The target is a single-stranded DNA-binding protein from the Cyanobacteriota/Melainabacteria group, or possibly one domain of it. Proteins of this family coat and protect exposed single strands of DNA.

Target sequence: MANLNKIILVGNLTADPEMRFTVDGSAVTKYRLAVQRPPKSDGGESGVDFIPIVTFGRLAEISGEYLKKGKTVLVEGRIQVRSYTTTEGQSKWATEVIANVMRMLDKKGMEETPSGSEKATEAAGAGSAVDLDSEDALYDDIPF

The binder is a minibinder of 76 residues, and the first working design is this one.

Starting binder sequence: DRDEEILREIRRLAEEYGMIVKKLGYDEKKGAWILEVIYSSPKMSPKLVVEANSPELMYKNFLRFVAIVERVEAAQ

This is the structural model for those sequences.
Amino acid sequence: MANLNKIILVGNLTADPEMRFTVDGSAVTKYRLAVQRPPKSDGGESGVDFIPIVTFGRLAEISGEYLKKGKTVLVEGRIQVRSYTTTEGQSKWATEVIANVMRMLDKKGMEETPSGSEKATEAAGAGSAVDLDSEDALYDDIPF
Amino acid sequence: DRDEEILREIRRLAEEYGMIVKKLGYDEKKGAWILEVIYSSPKMSPKLVVEANSPELMYKNFLRFVAIVERVEAAQ
Repeated sequence: MANLNKIILVGNLTADPEMRFTVDGSAVTKYRLAVQRPPKSDGGESGVDFIPIVTFGRLAEISGEYLKKGKTVLVEGRIQVRSYTTTEGQSKWATEVIANVMRMLDKKGMEETPSGSEKATEAAGAGSAVDLDSEDALYDDIPF
Repeated sequence: DRDEEILREIRRLAEEYGMIVKKLGYDEKKGAWILEVIYSSPKMSPKLVVEANSPELMYKNFLRFVAIVERVEAAQ
């Protein structure tokens, strides 16, 4: 059976990112995106999803370097669900997006984008190297 | 002692760069050396957390963060 775990999100950082260096020296950057739910057809109030994002390695360093509260970003990655037990003995579940692509969308808007590149979708998890400036825009300027 | 010297150097560099140290030392509950730093400027507002098995590793990872700050603050 084939497997696929892919998520693509656009949203705004709810707070400054947290950079971490773990006991083994790995860089990790964590932040949360506010992603607006679609408006209701009757004009009713729509909700917001607050989605935890985790990045590793060079992308983590870049994310910590450039992201701050309110930035609009596109991320691509995979959903990871993990369980843990609290000190009270309860089983809990945590859902996070492990991002391997991050693109800032609200900065200048006229960043030079190489035309015709299709490299944005080949990343396969946390092992991918940094792609901040090299991930562009197969998605830009697609006619609808 | 060497641990104390490392902690003193971390505080010295944090002050030099205008960083606020929220935690620095050995955390008995985590069994690890912990450094928590807040930095804020017009160009960046990151938070740093280091968990390390030794003060030396904690210092090395703090220097990686300092290098990021230097690059951002030097850029246009």

The site on the target has two main parts. One is a strand running through E18, M19, R20, F21 and T22, where charged side chains alternate with greasy ones. The other is a helix that offers E61, G64, E65 and Y66. The binder meets them with its strand 3, which pairs with the target's strand, and with its helix 2. Nothing here has been tested at the bench: the structures are computed, and each verdict comes from a structure prediction model's score for the interface.

Problem: The first design carries V72P, in helix 2 of the binder. How does it rank against the working design?

Solution: V72P ranks worse, and the working design stays as it is. The binder's V72 rests on the target's E65, while P72 keeps no steady contact. P46 gains a contact with the target's G64, and the binder's K30 no longer sits close to the like-charged R20, yet neither change rescues the score. A likely reason is that proline fits poorly within a helix.

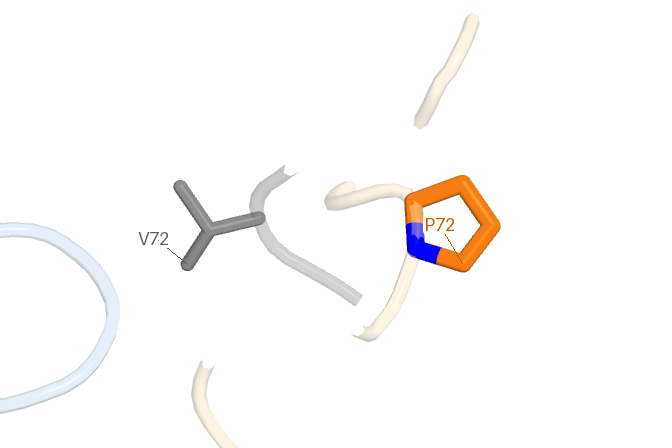
Close-up of V72P, with the old side chain gray, the new one orange and the old binder laid onto the new pose; no target residue, which would be blue, is close enough to be drawn. The close-ups each come from a single predicted structure, whose polar contacts are dashed; the description keeps to bonds found in a majority of the models.

Problem: The next design combines L48R + E51K in strand 3 with I68L + R71Y in helix 2. Does it score above or below the working design?

Solution: It scores far below, so none of the four mutations is kept. In the working design L48 covers the target's M19 and F21, E51 forms a salt bridge with R20, I68 lies against M19, E61 and E65, and R71 pairs with E65. The model no longer places the mutated binder with confidence, so there are no new contacts to trust. E51K probably hurts by setting a positive charge against R20, though the four effects cannot be separated.

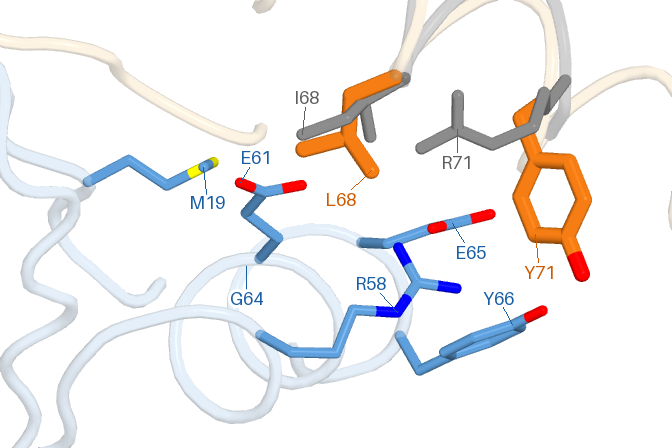
Close-up of I68L and R71Y, the variant laid onto the earlier design's pose, with the target's M19, R58, E61, G64, E65 and Y66.

Problem: Here the mutations are K47Y + L48G + V49R in strand 3 and R64K in helix 2. Is the design superior or inferior?

Solution: By the score it is far inferior, and the working design stands. K47 and V49 hold the target's strand through backbone hydrogen bonds, with V49 also resting on E18 and R20. L48 covers M19 and F21, and R64 reaches F21, E61 and the backbone of G25. With the mutations, the predicted placement is too uncertain to read. One plausible cause is L48G, since glycine has no side chain to cover the greasy M19 and F21, but the set cannot be untangled.

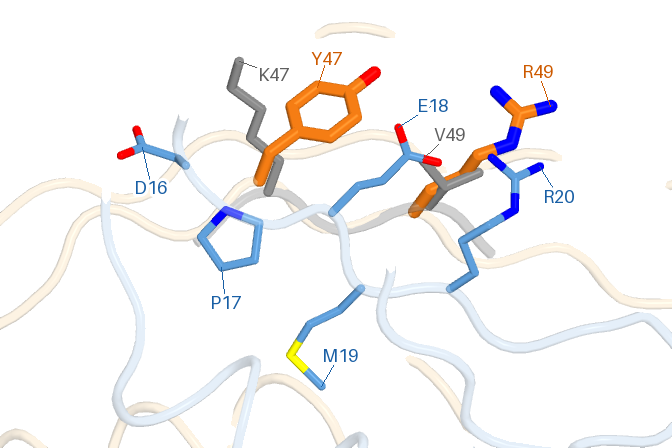
Close-up of V49R and K47Y, the variant laid onto the earlier design's pose, with the target's D16, P17, E18, M19 and R20.

Problem: Now the design takes L48E + V49I + A52T in strand 3 and R64A in helix 2. Where does it rank?

Solution: It ranks far worse, and nothing is carried forward. A52 only grazes the target's V23, so A52T alters a marginal spot. The other three positions matter more to the pose: L48 on M19 and F21, V49 on E18 and R20, R64 on F21, G25 and E61. Again the model settles on no reliable placement. L48E may contribute by putting a charge where the target is greasy, but no single mutation can be blamed.

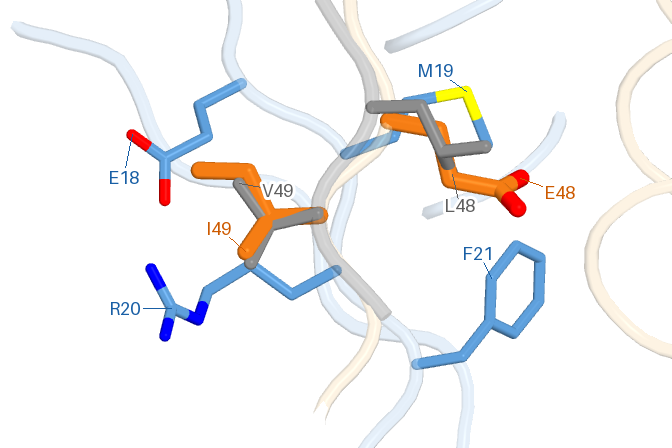
Close-up of V49I and L48E, the variant laid onto the earlier design's pose, with the target's E18, M19, R20 and F21.

Problem: A smaller pair follows, L48I in strand 3 and N61A in helix 2. What does it do to the score?

Solution: The design scores far below the working design, which is retained. Before the change, L48 sits on the target's M19 and F21, and N61 also leans on F21. Afterwards the pose is not dependable. Isoleucine is as greasy as leucine, so loss of hydrophobic character at position 48 is not the answer. The contacts do not explain why so modest a pair falls so far.

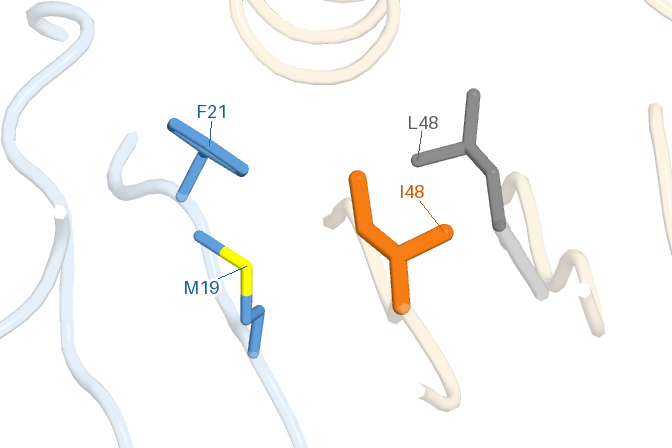
Close-up of L48I, with the target's M19 and F21.

Problem: R64L is a single mutation in helix 2. Is it better or worse than arginine here?

Solution: The mutation is inferior by the score, and R64 stays. Arginine lies on the target's F21, bonds through its side chain to the backbone of G25 and forms a salt bridge with E61. L64 keeps the contact with F21 and touches G25, but both polar links are gone. The salt bridge between the binder's E51 and the target's R20 also disappears, as does the close approach of K30 to R20. The simplest inference is that uncharged leucine cannot answer E61.

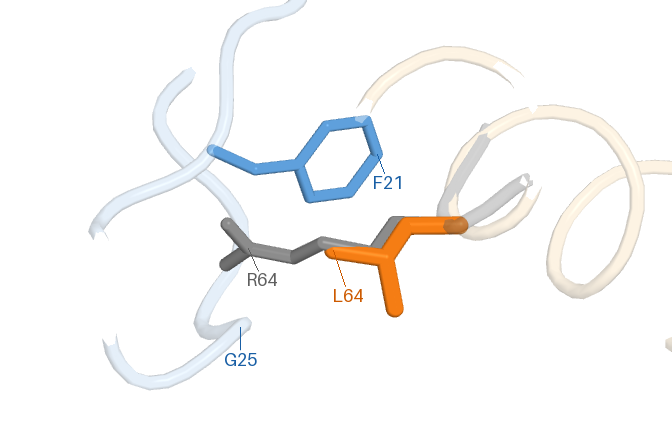
Close-up of R64L, the old binder laid onto the new pose, with the target's F21 and G25.

Problem: This design holds M44K + V50L + E51Y in strand 3 and R71K in helix 2. How does it compare?

Solution: It ranks far worse, so the working design is unchanged. M44 makes only light contact with the target's G64 and E65, while V50 rests on F21, E51 pairs with R20, and R71 pairs with E65. After the mutations no placement is predicted with confidence. R71K at least keeps its positive charge, whereas E51Y gives up the negative charge facing R20, which is a reasonable suspect but not a proven one.

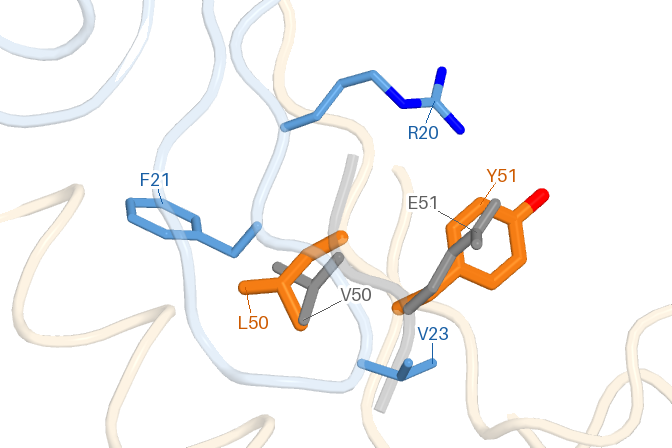
Close-up of E51Y and V50L, the variant laid onto the earlier design's pose, with the target's R20, F21 and V23.

Problem: A32I is a single mutation in strand 2. Does the design score above or below?

Solution: It scores above, and A32I joins the working design. A32 has no steady contact with the target, and I32 just brushes V23. The larger, greasy side chain plausibly suits V23, another greasy residue, although so light a touch explains the gain only in part.

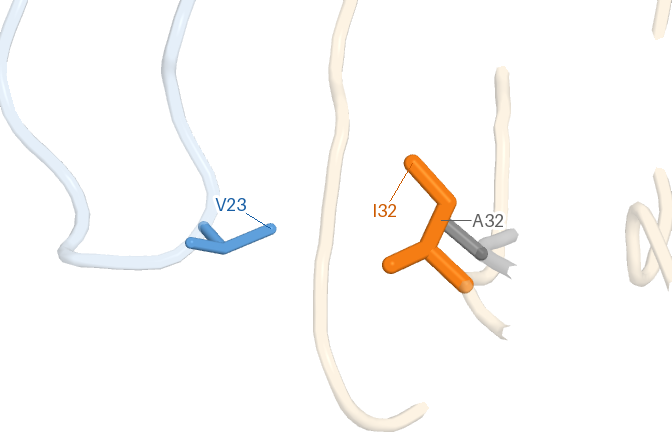
Close-up of A32I, with the target's V23.

Problem: With I32 in place, the design adds R64P + R71E, both in helix 2. What is the verdict?

Solution: The pair is far inferior by the score and is dropped. R64 normally serves F21, E61 and the backbone of G25 on the target, and R71 forms a salt bridge with E65. The mutated binder has no trustworthy pose. R71E likely adds to the trouble by facing E65 with a like charge, but the share of each mutation is unknown.

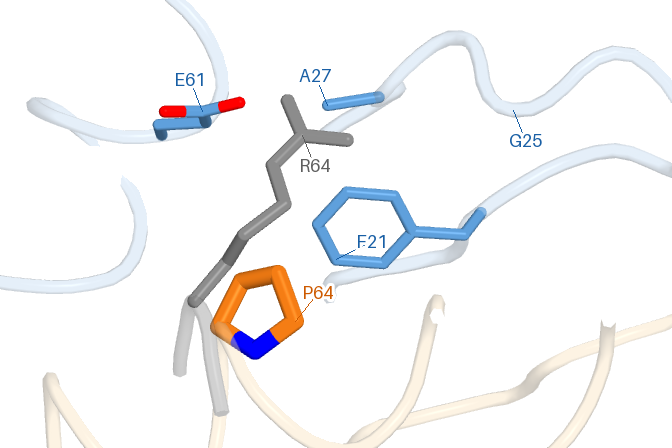
Close-up of R64P, with the target's F21, G25, A27 and E61.

Problem: The next design pairs I34V in strand 2 with P46V in strand 3. Superior or inferior?

Solution: It is superior by the score, and both mutations are carried forward. Position 34 has no steady contact with the target before or after. P46 makes only slight contact with P17 and G64, while V46 rests firmly on both. Next to it, the binder's S45 gains a hydrogen bond to D16, though I68 lets go of M19. Valine is generally more at home in a strand than proline, which may help, but the two mutations are not tested apart.

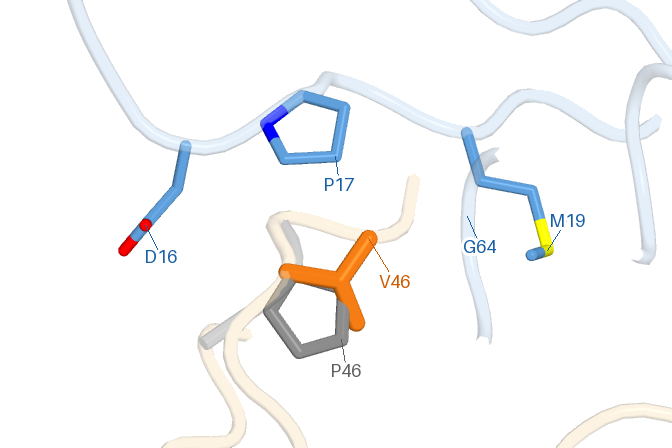
Close-up of P46V, with the target's D16, P17, M19 and G64.

Problem: S45Y changes one residue in strand 3, beside V46. Where does the design rank?

Solution: It ranks worse, and S45 is kept. The hydrogen bond from S45 to the target's D16 is replaced by plain contact between Y45 and D16. V46 loses its hold on P17, while I68 regains M19. Tyrosine is much bulkier than serine, so crowding near D16 is a fair guess.

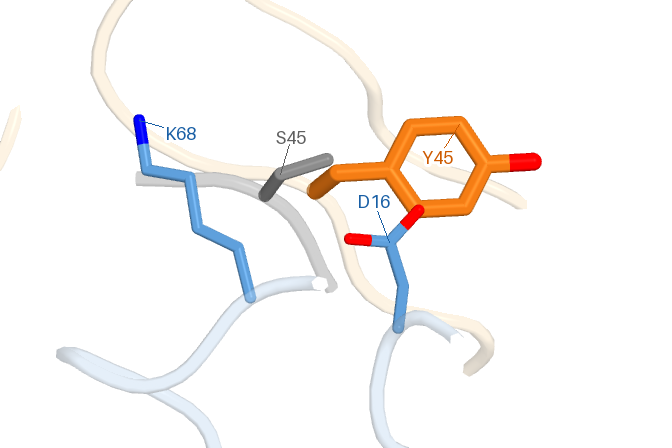
Close-up of S45Y, with the target's D16 and K68.

Problem: N53H sits in a loop of the binder. Does it move the score?

Solution: Hardly at all: the design scores level with the working design, and N53 stays. N53 skims the target's V23, and H53 makes fuller contact with it. I68 also gains E61. Extra contact at this spot seems to be worth little to the prediction.

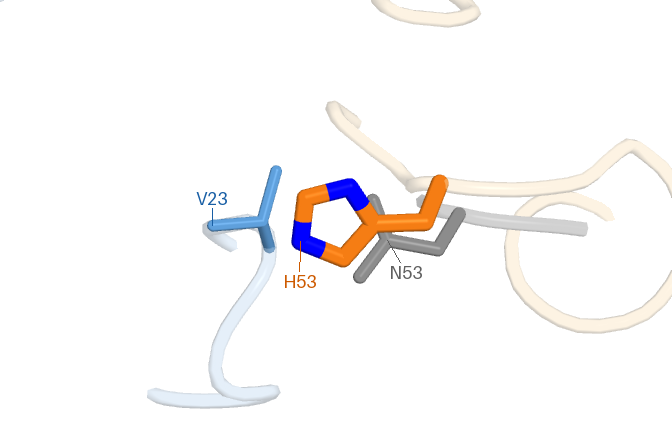
Close-up of N53H, with the target's V23.

Problem: L48T + A52F are two mutations in strand 3. How does this design fare?

Solution: It scores far below, and neither mutation is kept. This time the new contacts can be read. L48 covers M19 and F21, whereas T48 forms a side-chain hydrogen bond to the backbone of M19. F52 gains V23, and R64, F65 and I68 pick up contacts too. Against that, I32 loses V23 and the backbone of P42 loses its hydrogen bond to K68. Threonine is smaller and more polar than leucine, so it probably covers the greasy residues less well, though A52F may share the blame.

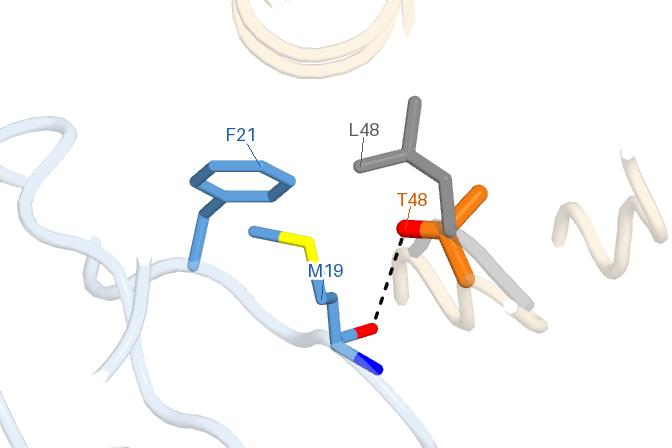
Close-up of L48T, with the target's M19 and F21.

Problem: K47H is a single mutation in strand 3. Better, worse or neither?

Solution: Neither; it ranks about the same, and K47 remains. The backbone hydrogen bonds with the target's P17 and M19 persist. What goes is the side chain's contact and salt bridge with E18. By inference, that charge pair counts for little in the score as long as the backbone pairing holds.

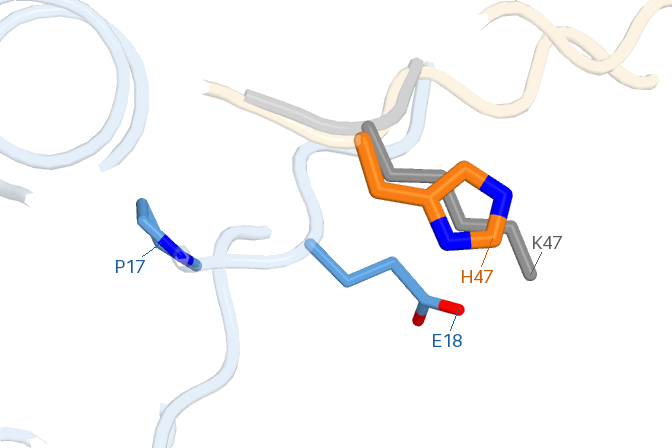
Close-up of K47H, with the target's P17 and E18.

Problem: Four mutations come together: K47M in strand 3, and N61M + I68K + V72Y in helix 2. What happens?

Solution: The design is far inferior by the score, and all four are discarded. Beforehand, K47 pairs with the target's strand and meets E18, N61 lies on F21, and I68 and V72 both rest on E65. Afterwards the binder cannot be placed reliably. I68K brings a positive charge towards acidic E65, which ought to be tolerable, so the contacts do not explain the collapse.

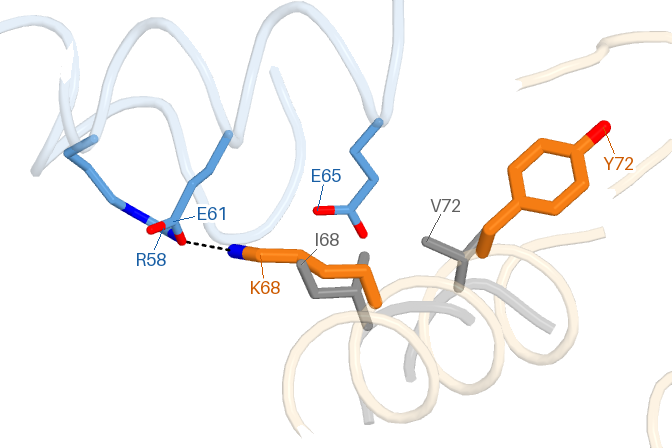
Close-up of I68K and V72Y, with the target's R58, E61 and E65.

Problem: This design takes K23R in strand 1, S40H in strand 2, and I68M + V72Q in helix 2. How does it rank?

Solution: It ranks better, and all four mutations enter the working design. Position 23 has no steady contact either way. H40 gains a hydrogen bond to the target's D16. M68 reaches M19, E61 and E65, where I68 had only E65. Q72 keeps E65, adds a hydrogen bond to it and also meets Y66. Glutamine can form a side-chain hydrogen bond that valine cannot, which may help, but the gain belongs to the set.

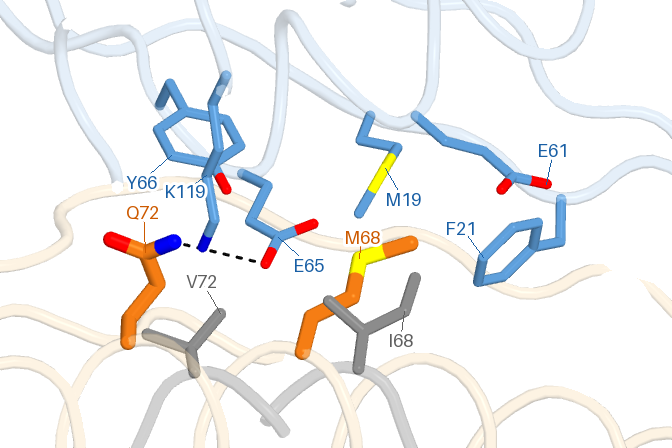
Close-up of I68M and V72Q, with the target's M19, F21, E61, E65, Y66 and K119.

This last design is the overall best. It carries A32I, I34V, P46V, K23R, S40H, I68M and V72Q, scores far above the starting design, and has a confidently predicted interface.

Final binder sequence: DRDEEILREIRRLAEEYGMIVKRLGYDEKKGIWVLEVIYHSPKMSVKLVVEANSPELMYKNFLRFVAMVERQEAAQ

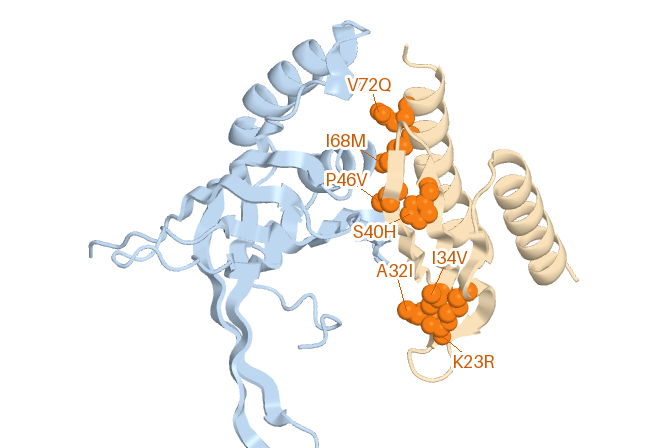
The whole final complex, target pale blue and binder pale orange, with the side chains that differ from the start as orange spheres.

What does this target want from a binder? The predictions favor a strand that pairs with E18 to V23, with leucine at position 48 over M19 and F21. Every replacement tried there (R, G, E, I and T) ranks far worse, though always in company. E51 answers R20, and both designs that replace it fail, again alongside other mutations. In helix 2, R64 is the best supported choice: R64L alone ranks worse, and the combinations containing K, A or P fall further. R71 faces E65 and is best left basic, with arginine the safe option, since even R71K appears in a failed set.

The edges allow more freedom. Greasy I32 near V23 helps by itself, and V46 against P17 and G64 belongs to a winning pair. Position 45 prefers small, polar serine to tyrosine near D16. M68 and Q72 suit the E61, E65 and Y66 face as part of a winning set. Position 47 accepts histidine, and 53 does too, without gain.

What to avoid is proline in helix 2, a positive charge facing R20, and changes to the L48 core. N61 is also best left alone, although its two failures come in mixed sets.